# Side-chain swaps in a minibinder for an ADF-H domain protein

How does a binder cover a surface where oily side chains sit among charged and polar ones? Burying nonpolar groups is generally favorable, but polar groups that lose their water need new partners. This is the problem posed by a site on an ADF-H domain-containing protein from Sar, approached here with a 90-residue helical minibinder. All structures and outcomes below are computed predictions, untested by experiment.

Target sequence: MLGVQTVDDCVTTYNNMKLKHNHRYIIYSIKDNKTIEIEKQADKSKTYDDFLKELPEEEPRYAVVDVPYDTDDGRPQSKLVFFFWAPDTAKVKPKMVYASSKDILKKKLEGLAKEIQANDVSELAYDNVVTELKRK

Starting binder: NRRIRRLRREIKRSYREARDREVRDKFRELVDDIRILANQEEEVEEHYRGRGSREARREYEEDLEIIEHFFNVLEEKHEAVERLLRELEN

The predicted pose of the binder on its target:
Amino acid sequence: MLGVQTVDDCVTTYNNMKLKHNHRYIIYSIKDNKTIEIEKQADKSKTYDDFLKELPEEEPRYAVVDVPYDTDDGRPQSKLVFFFWAPDTAKVKPKMVYASSKDILKKKLEGLAKEIQANDVSELAYDNVVTELKRK
Amino acid sequence: NRRIRRLRREIKRSYREARDREVRDKFRELVDDIRILANQEEEVEEHYRGRGSREARREYEEDLEIIEHFFNVLEEKHEAVERLLRELEN
């Protein structure tokens, strides 16, 4: 419970995503309240909407998503965004384990542009995420 | 819980006073996390109200340990971000 650990693959895969631009998303889960692991990963043939469909309705998750968008002057850009999915429908204990363990993973993931925590899917709407990314 | 409410108020005050964007983002994360803690403490108390079995009591105590750990983490993070705020605004 205390002392949740990350599997080395969690950080290595993220670093490949950051440096090689080979992923649309990585989704992490905590196994047995002890170990943060990669649950799912996807290449760039997947979209932001595909990411949203991968999130369980009643369980928390972490994720990193390469979010593509256009700048105000029309140039394409993307940023790596960390998501803490903490749905209101999830049970108390899992949400606490994820919330208290978040920094164990996040501290190892350098180069994140933003963290977004969401309690329902409407908070993850693409337009809201892009608005946050455009804020200075 | 009085400790949680106090820390939540302090975090919200810090968020309102901070002007630097990165510091505000860090306090925003703390606001979100203390809300999770507060909501979950309320749910734990409501769930175990009036349940006296040994199994329920053991589960309650386990959930309280997680809550206490998370509270301590948030308290330490809040103090660290407050220190950063003072360094940047001085």

Each candidate makes one swap in the parent sequence, meaning the best binder so far, and is compared with it.

## F70W

What happens when F70, in binder helix 3, becomes tryptophan?

Result: The predicted effect is strongly negative. F70 rests against target M96, A99 and S100, whereas the W70 candidate cannot be placed reliably on the target. The larger ring may not fit. F70 stays.

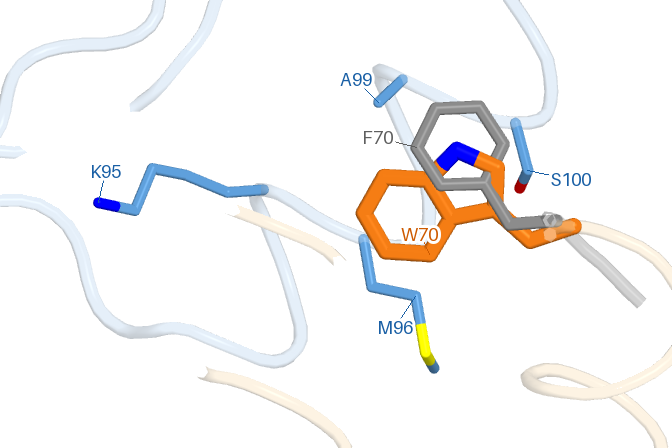
F70W near target M96, A99 and S100, with the old side chain gray, the new one orange and target residues blue. These views use one predicted model apiece and draw its polar contacts as dashes; some don't hold up in repeat predictions, and the text doesn't count them.

## E29R

How does arginine fare in place of E29, in binder helix 2?

Result: Computed binding goes down. E29 forms a salt bridge with target K106, though it also lies near the like-charged E115. Arginine yields no dependable bound structure, perhaps because nearby lysines repel it. E29 stays.

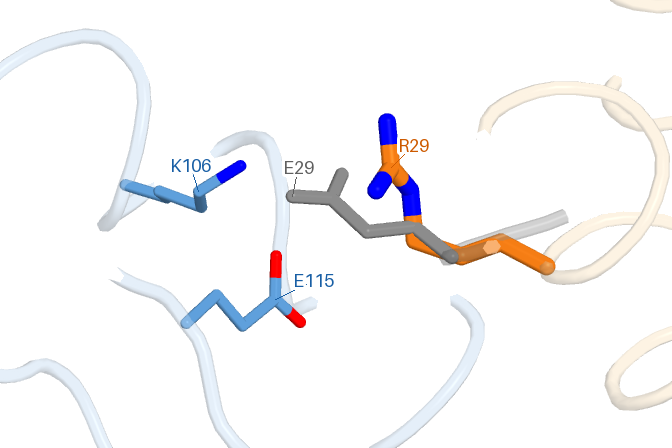
E29R with target K106 and E115.

## F70L

What does leucine do at binder position 70?

Result: It is expected to hurt badly. The model no longer settles on a binding arrangement. Leucine is nonpolar too, but may cover target M96, A99 and S100 less well than a flat ring. The swap is dropped.

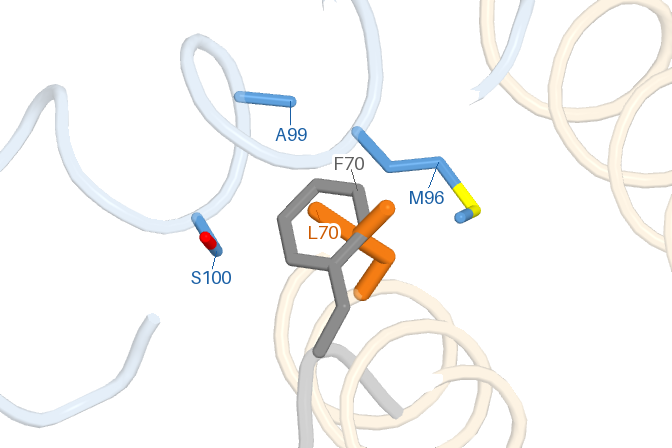
F70L with target M96, A99 and S100.

## D33N

What follows when D33, in binder helix 2, becomes asparagine?

Result: This is a predicted gain, and it carries forward. A salt bridge with target K102 gives way to a hydrogen bond with Q117, suggesting that a neutral amide suits this spot. Elsewhere, binder R21 pairs with target E132, while binder E29 loses target K106.

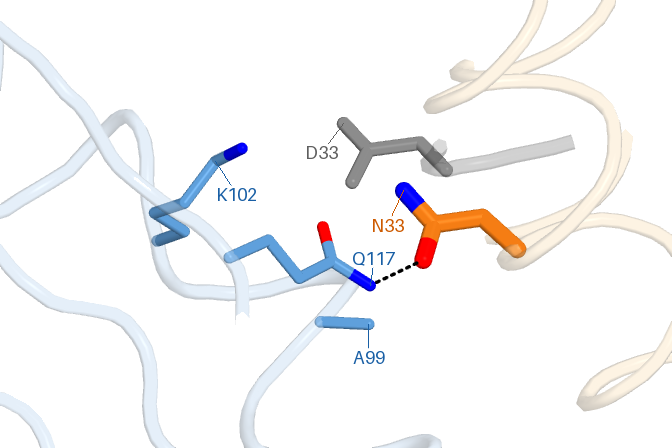
D33N with target K102 and Q117.

## I66F

How does phenylalanine compare with I66 in binder helix 3?

Result: The swap is computed to be unfavorable. Both residues touch target L2 and M96, so the added bulk finds no new partner, and binder R21 loses its salt bridge to target E132. I66 stays.

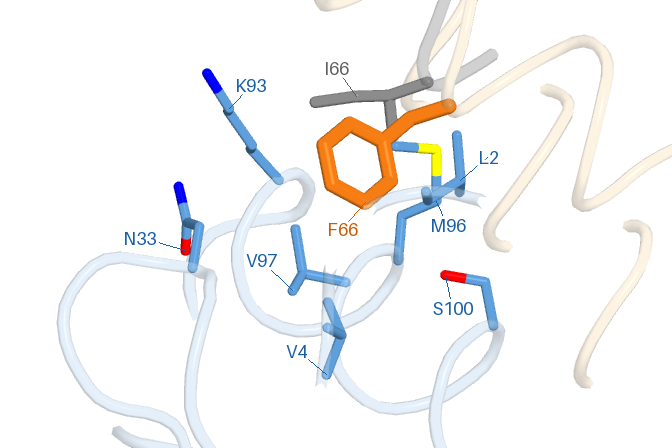
I66F with target L2, M96, V97 and S100.

## I36A

What if I36, in binder helix 2, is shortened to alanine?

Result: Computed binding falls. Isoleucine lies against target K95 and M96, while alanine only grazes V92 and M96. Binder N33 also loses target Q117, and binder N39 and E43 lose V92, suggesting that isoleucine helps seat the helix. I36 stays.

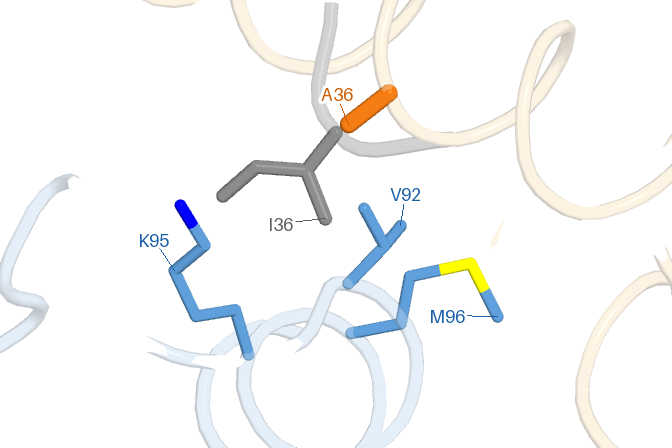
I36A with target V92, K95 and M96.

## Q40Y

What does tyrosine do in place of Q40, in binder helix 2?

Result: A large predicted gain makes this the parent sequence. Tyrosine gives up glutamine's hydrogen bond to the target K93 backbone, but keeps contact with V92, K93 and M96 and reaches M1. Binder L37 now meets target M96 as I66 and I67 leave it, and binder D63 loses its salt bridge to target K93. The ring's broad surface probably outweighs these losses.

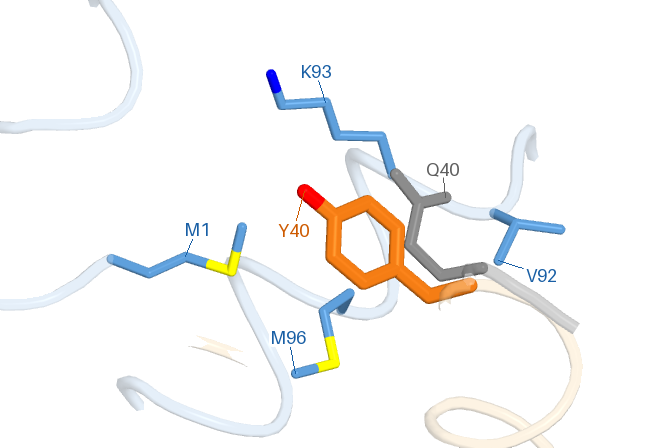
Q40Y with target M1, V92, K93 and M96.

## Y40L

What happens when binder Y40 becomes leucine?

Result: Computed binding drops sharply. Leucine still touches target V92, K93 and M96 but misses M1, while binder I66 regains M96. With such similar contacts, the size of the loss hints that tyrosine's shape matters. Y40 stays.

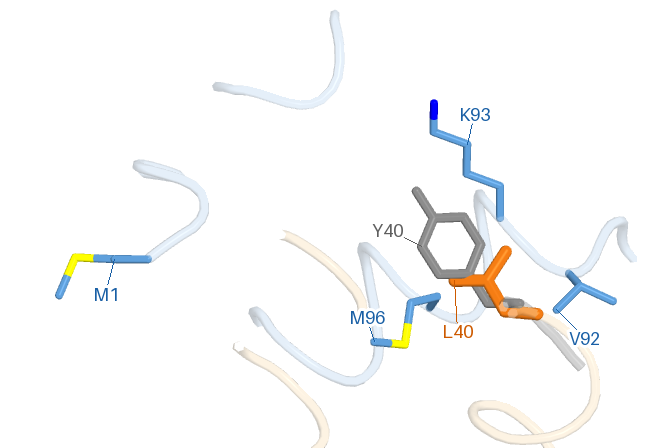
Y40L with target M1, V92, K93 and M96.

## L37Q

How does glutamine fare in place of L37, in binder helix 2?

Result: The predicted effect is heavily negative. Leucine presses against target M96, which glutamine only brushes. A restored salt bridge between binder D63 and target K93 does not compensate, so the methionine seems to need a nonpolar neighbor. L37 stays.

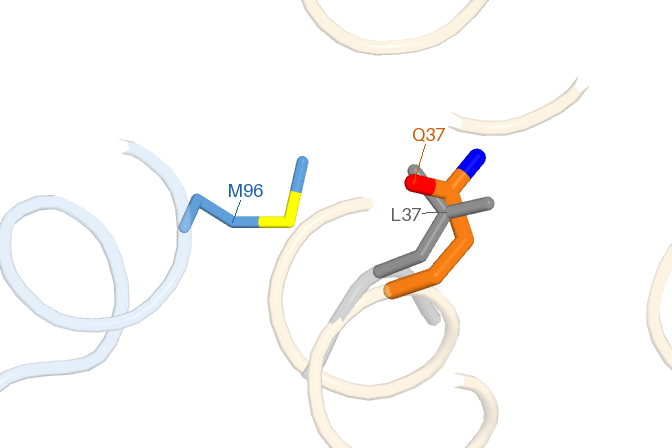
L37Q with target M96.

## E29D

What if binder E29 is shortened to aspartate?

Result: This is expected to help, and D29 joins the parent sequence. Glutamate, by now paired with target K102, still lies near E115. Aspartate leaves both and rests against Q117, possibly easing repulsion without adding a positive charge as arginine did.

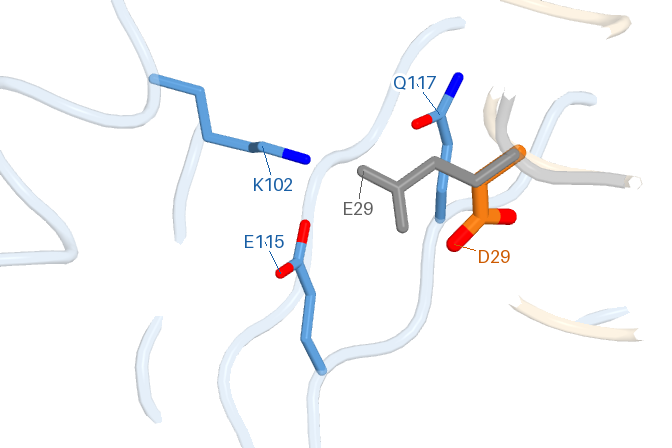
E29D with target K102, E115 and Q117.

## D63E

What follows when D63, in binder helix 3, becomes glutamate?

Result: Computed binding is essentially unchanged. D63 has no lasting target contact, and glutamate merely skims target K93. Binder Y40's contact with target M1, which comes and goes, reappears without evident benefit. D63 stays.

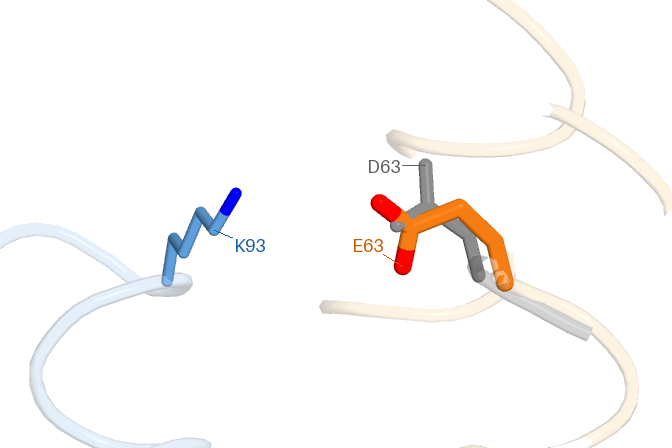
D63E with target K93.

## F70N

What does asparagine do at binder position 70?

Result: It brings a large predicted loss. Asparagine touches target M96 and hydrogen-bonds to S100, but loses A99. Binder D63 regains target K93, yet these polar contacts apparently cannot replace the ring's nonpolar surface. F70 stays.

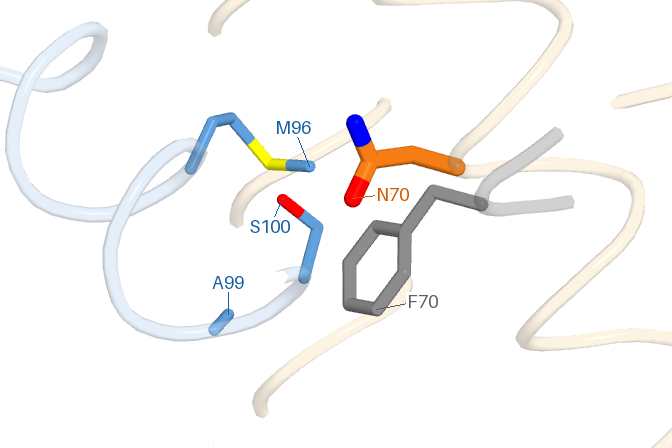
F70N with target M96, A99 and S100.

## I36E

How does glutamate fare at binder position 36?

Result: It is computed to be highly unfavorable. Glutamate forms a salt bridge with target K95 but loses isoleucine's contact with M96. The binder shifts, bringing its I66 onto target M96 and V97 and its R21 away from target R135. As with alanine, lost nonpolar bulk is a likely cause. I36 stays.

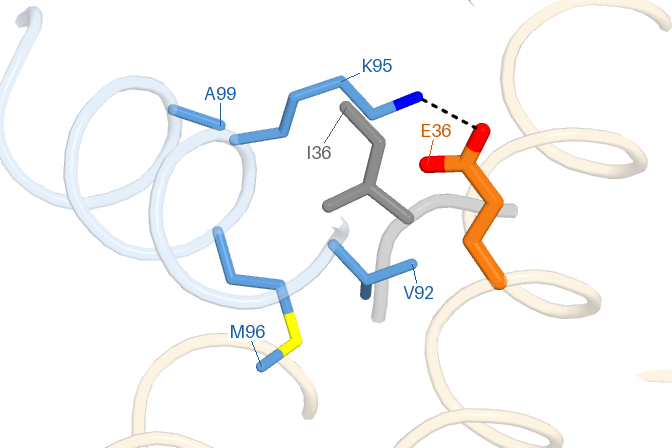
I36E with target K95 and M96.

## E22Y

What happens when E22, in binder helix 2, becomes tyrosine?

Result: The predicted effect is neutral. Glutamate hardly reaches target K136, and tyrosine finds no steady partner, so this position seems peripheral. E22 stays.

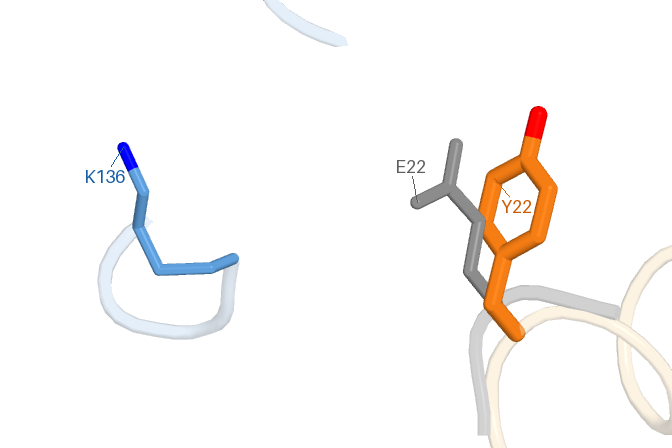
E22Y with target K136.

## I66F

How does phenylalanine at binder position 66 fare in a parent sequence carrying D29, N33 and Y40?

Result: Computed binding goes up, and F66 is kept. Isoleucine here touches only target L2, whereas phenylalanine lies against M96, V97 and S100. The swap that was unfavorable earlier now finds new partners, plausibly because the intervening swaps changed how helix 3 sits.

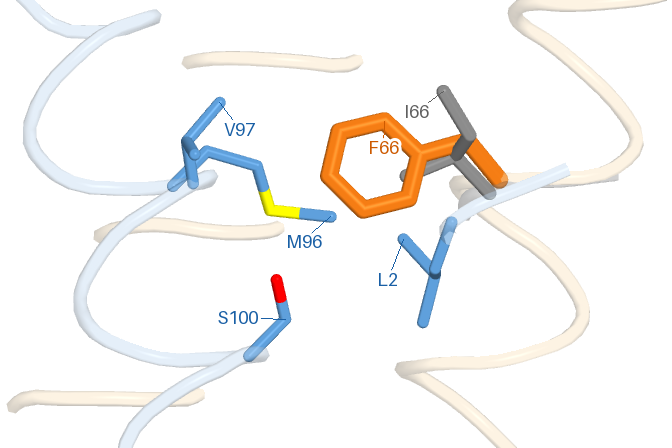
I66F with target L2, M96, V97 and S100.

## E65K

What if E65, in binder helix 3, becomes lysine?

Result: The swap is expected to make little difference. Neither residue holds a target contact, which probably explains the tolerance, although binder R21 regains its salt bridge to target E132. E65 stays.

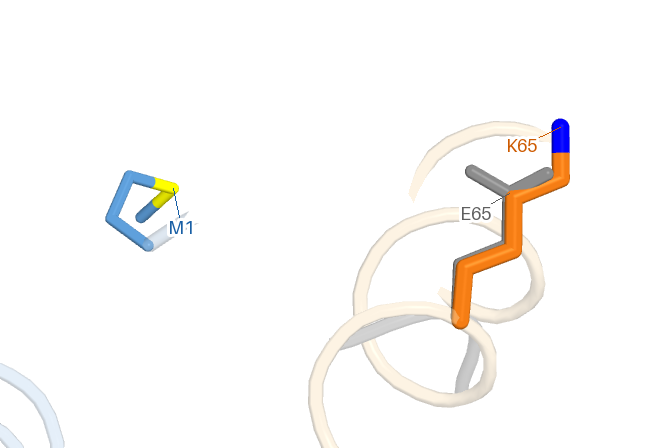
E65K with target M1.

## The resulting binder

The best design combines D33N, Q40Y, E29D and I66F. Its interface is modelled with confidence, and its predicted binding is far better than the starting binder's.

Final binder: NRRIRRLRREIKRSYREARDREVRDKFRDLVDNIRILANYEEEVEEHYRGRGSREARREYEEDLEFIEHFFNVLEEKHEAVERLLRELEN

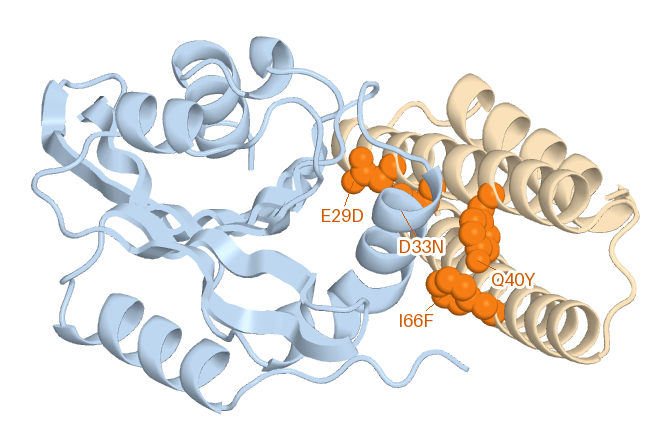
The whole final complex, with the target pale blue, the binder pale orange and side chains that differ from the start as orange spheres.

## What this target wants

The predictions favor nonpolar and aromatic side chains around the target helix carrying M96. From binder helix 2, I36 covers target K95 and M96, L37 meets M96, and Y40 spans V92, K93 and M96. From helix 3, F70 covers M96, A99 and S100, and no replacement tried matches it. F66 adds V97, but is favored only in the later sequence, so its value appears to depend on the rest of the interface.

Near target Q117, the predictions favor short polar residues: aspartate at binder position 29 and asparagine at 33. Binder D32 also hydrogen-bonds to target N119, and binder K77 pairs with target D103, though neither position is varied. The swaps at binder positions 22, 63 and 65 make little predicted difference.

The predictions argue against arginine at 29, smaller side chains at 36, 40 or 70, and tryptophan at 70. They also disfavor polar replacements at 36, 37 or 70, even those that offer a new salt bridge or hydrogen bond.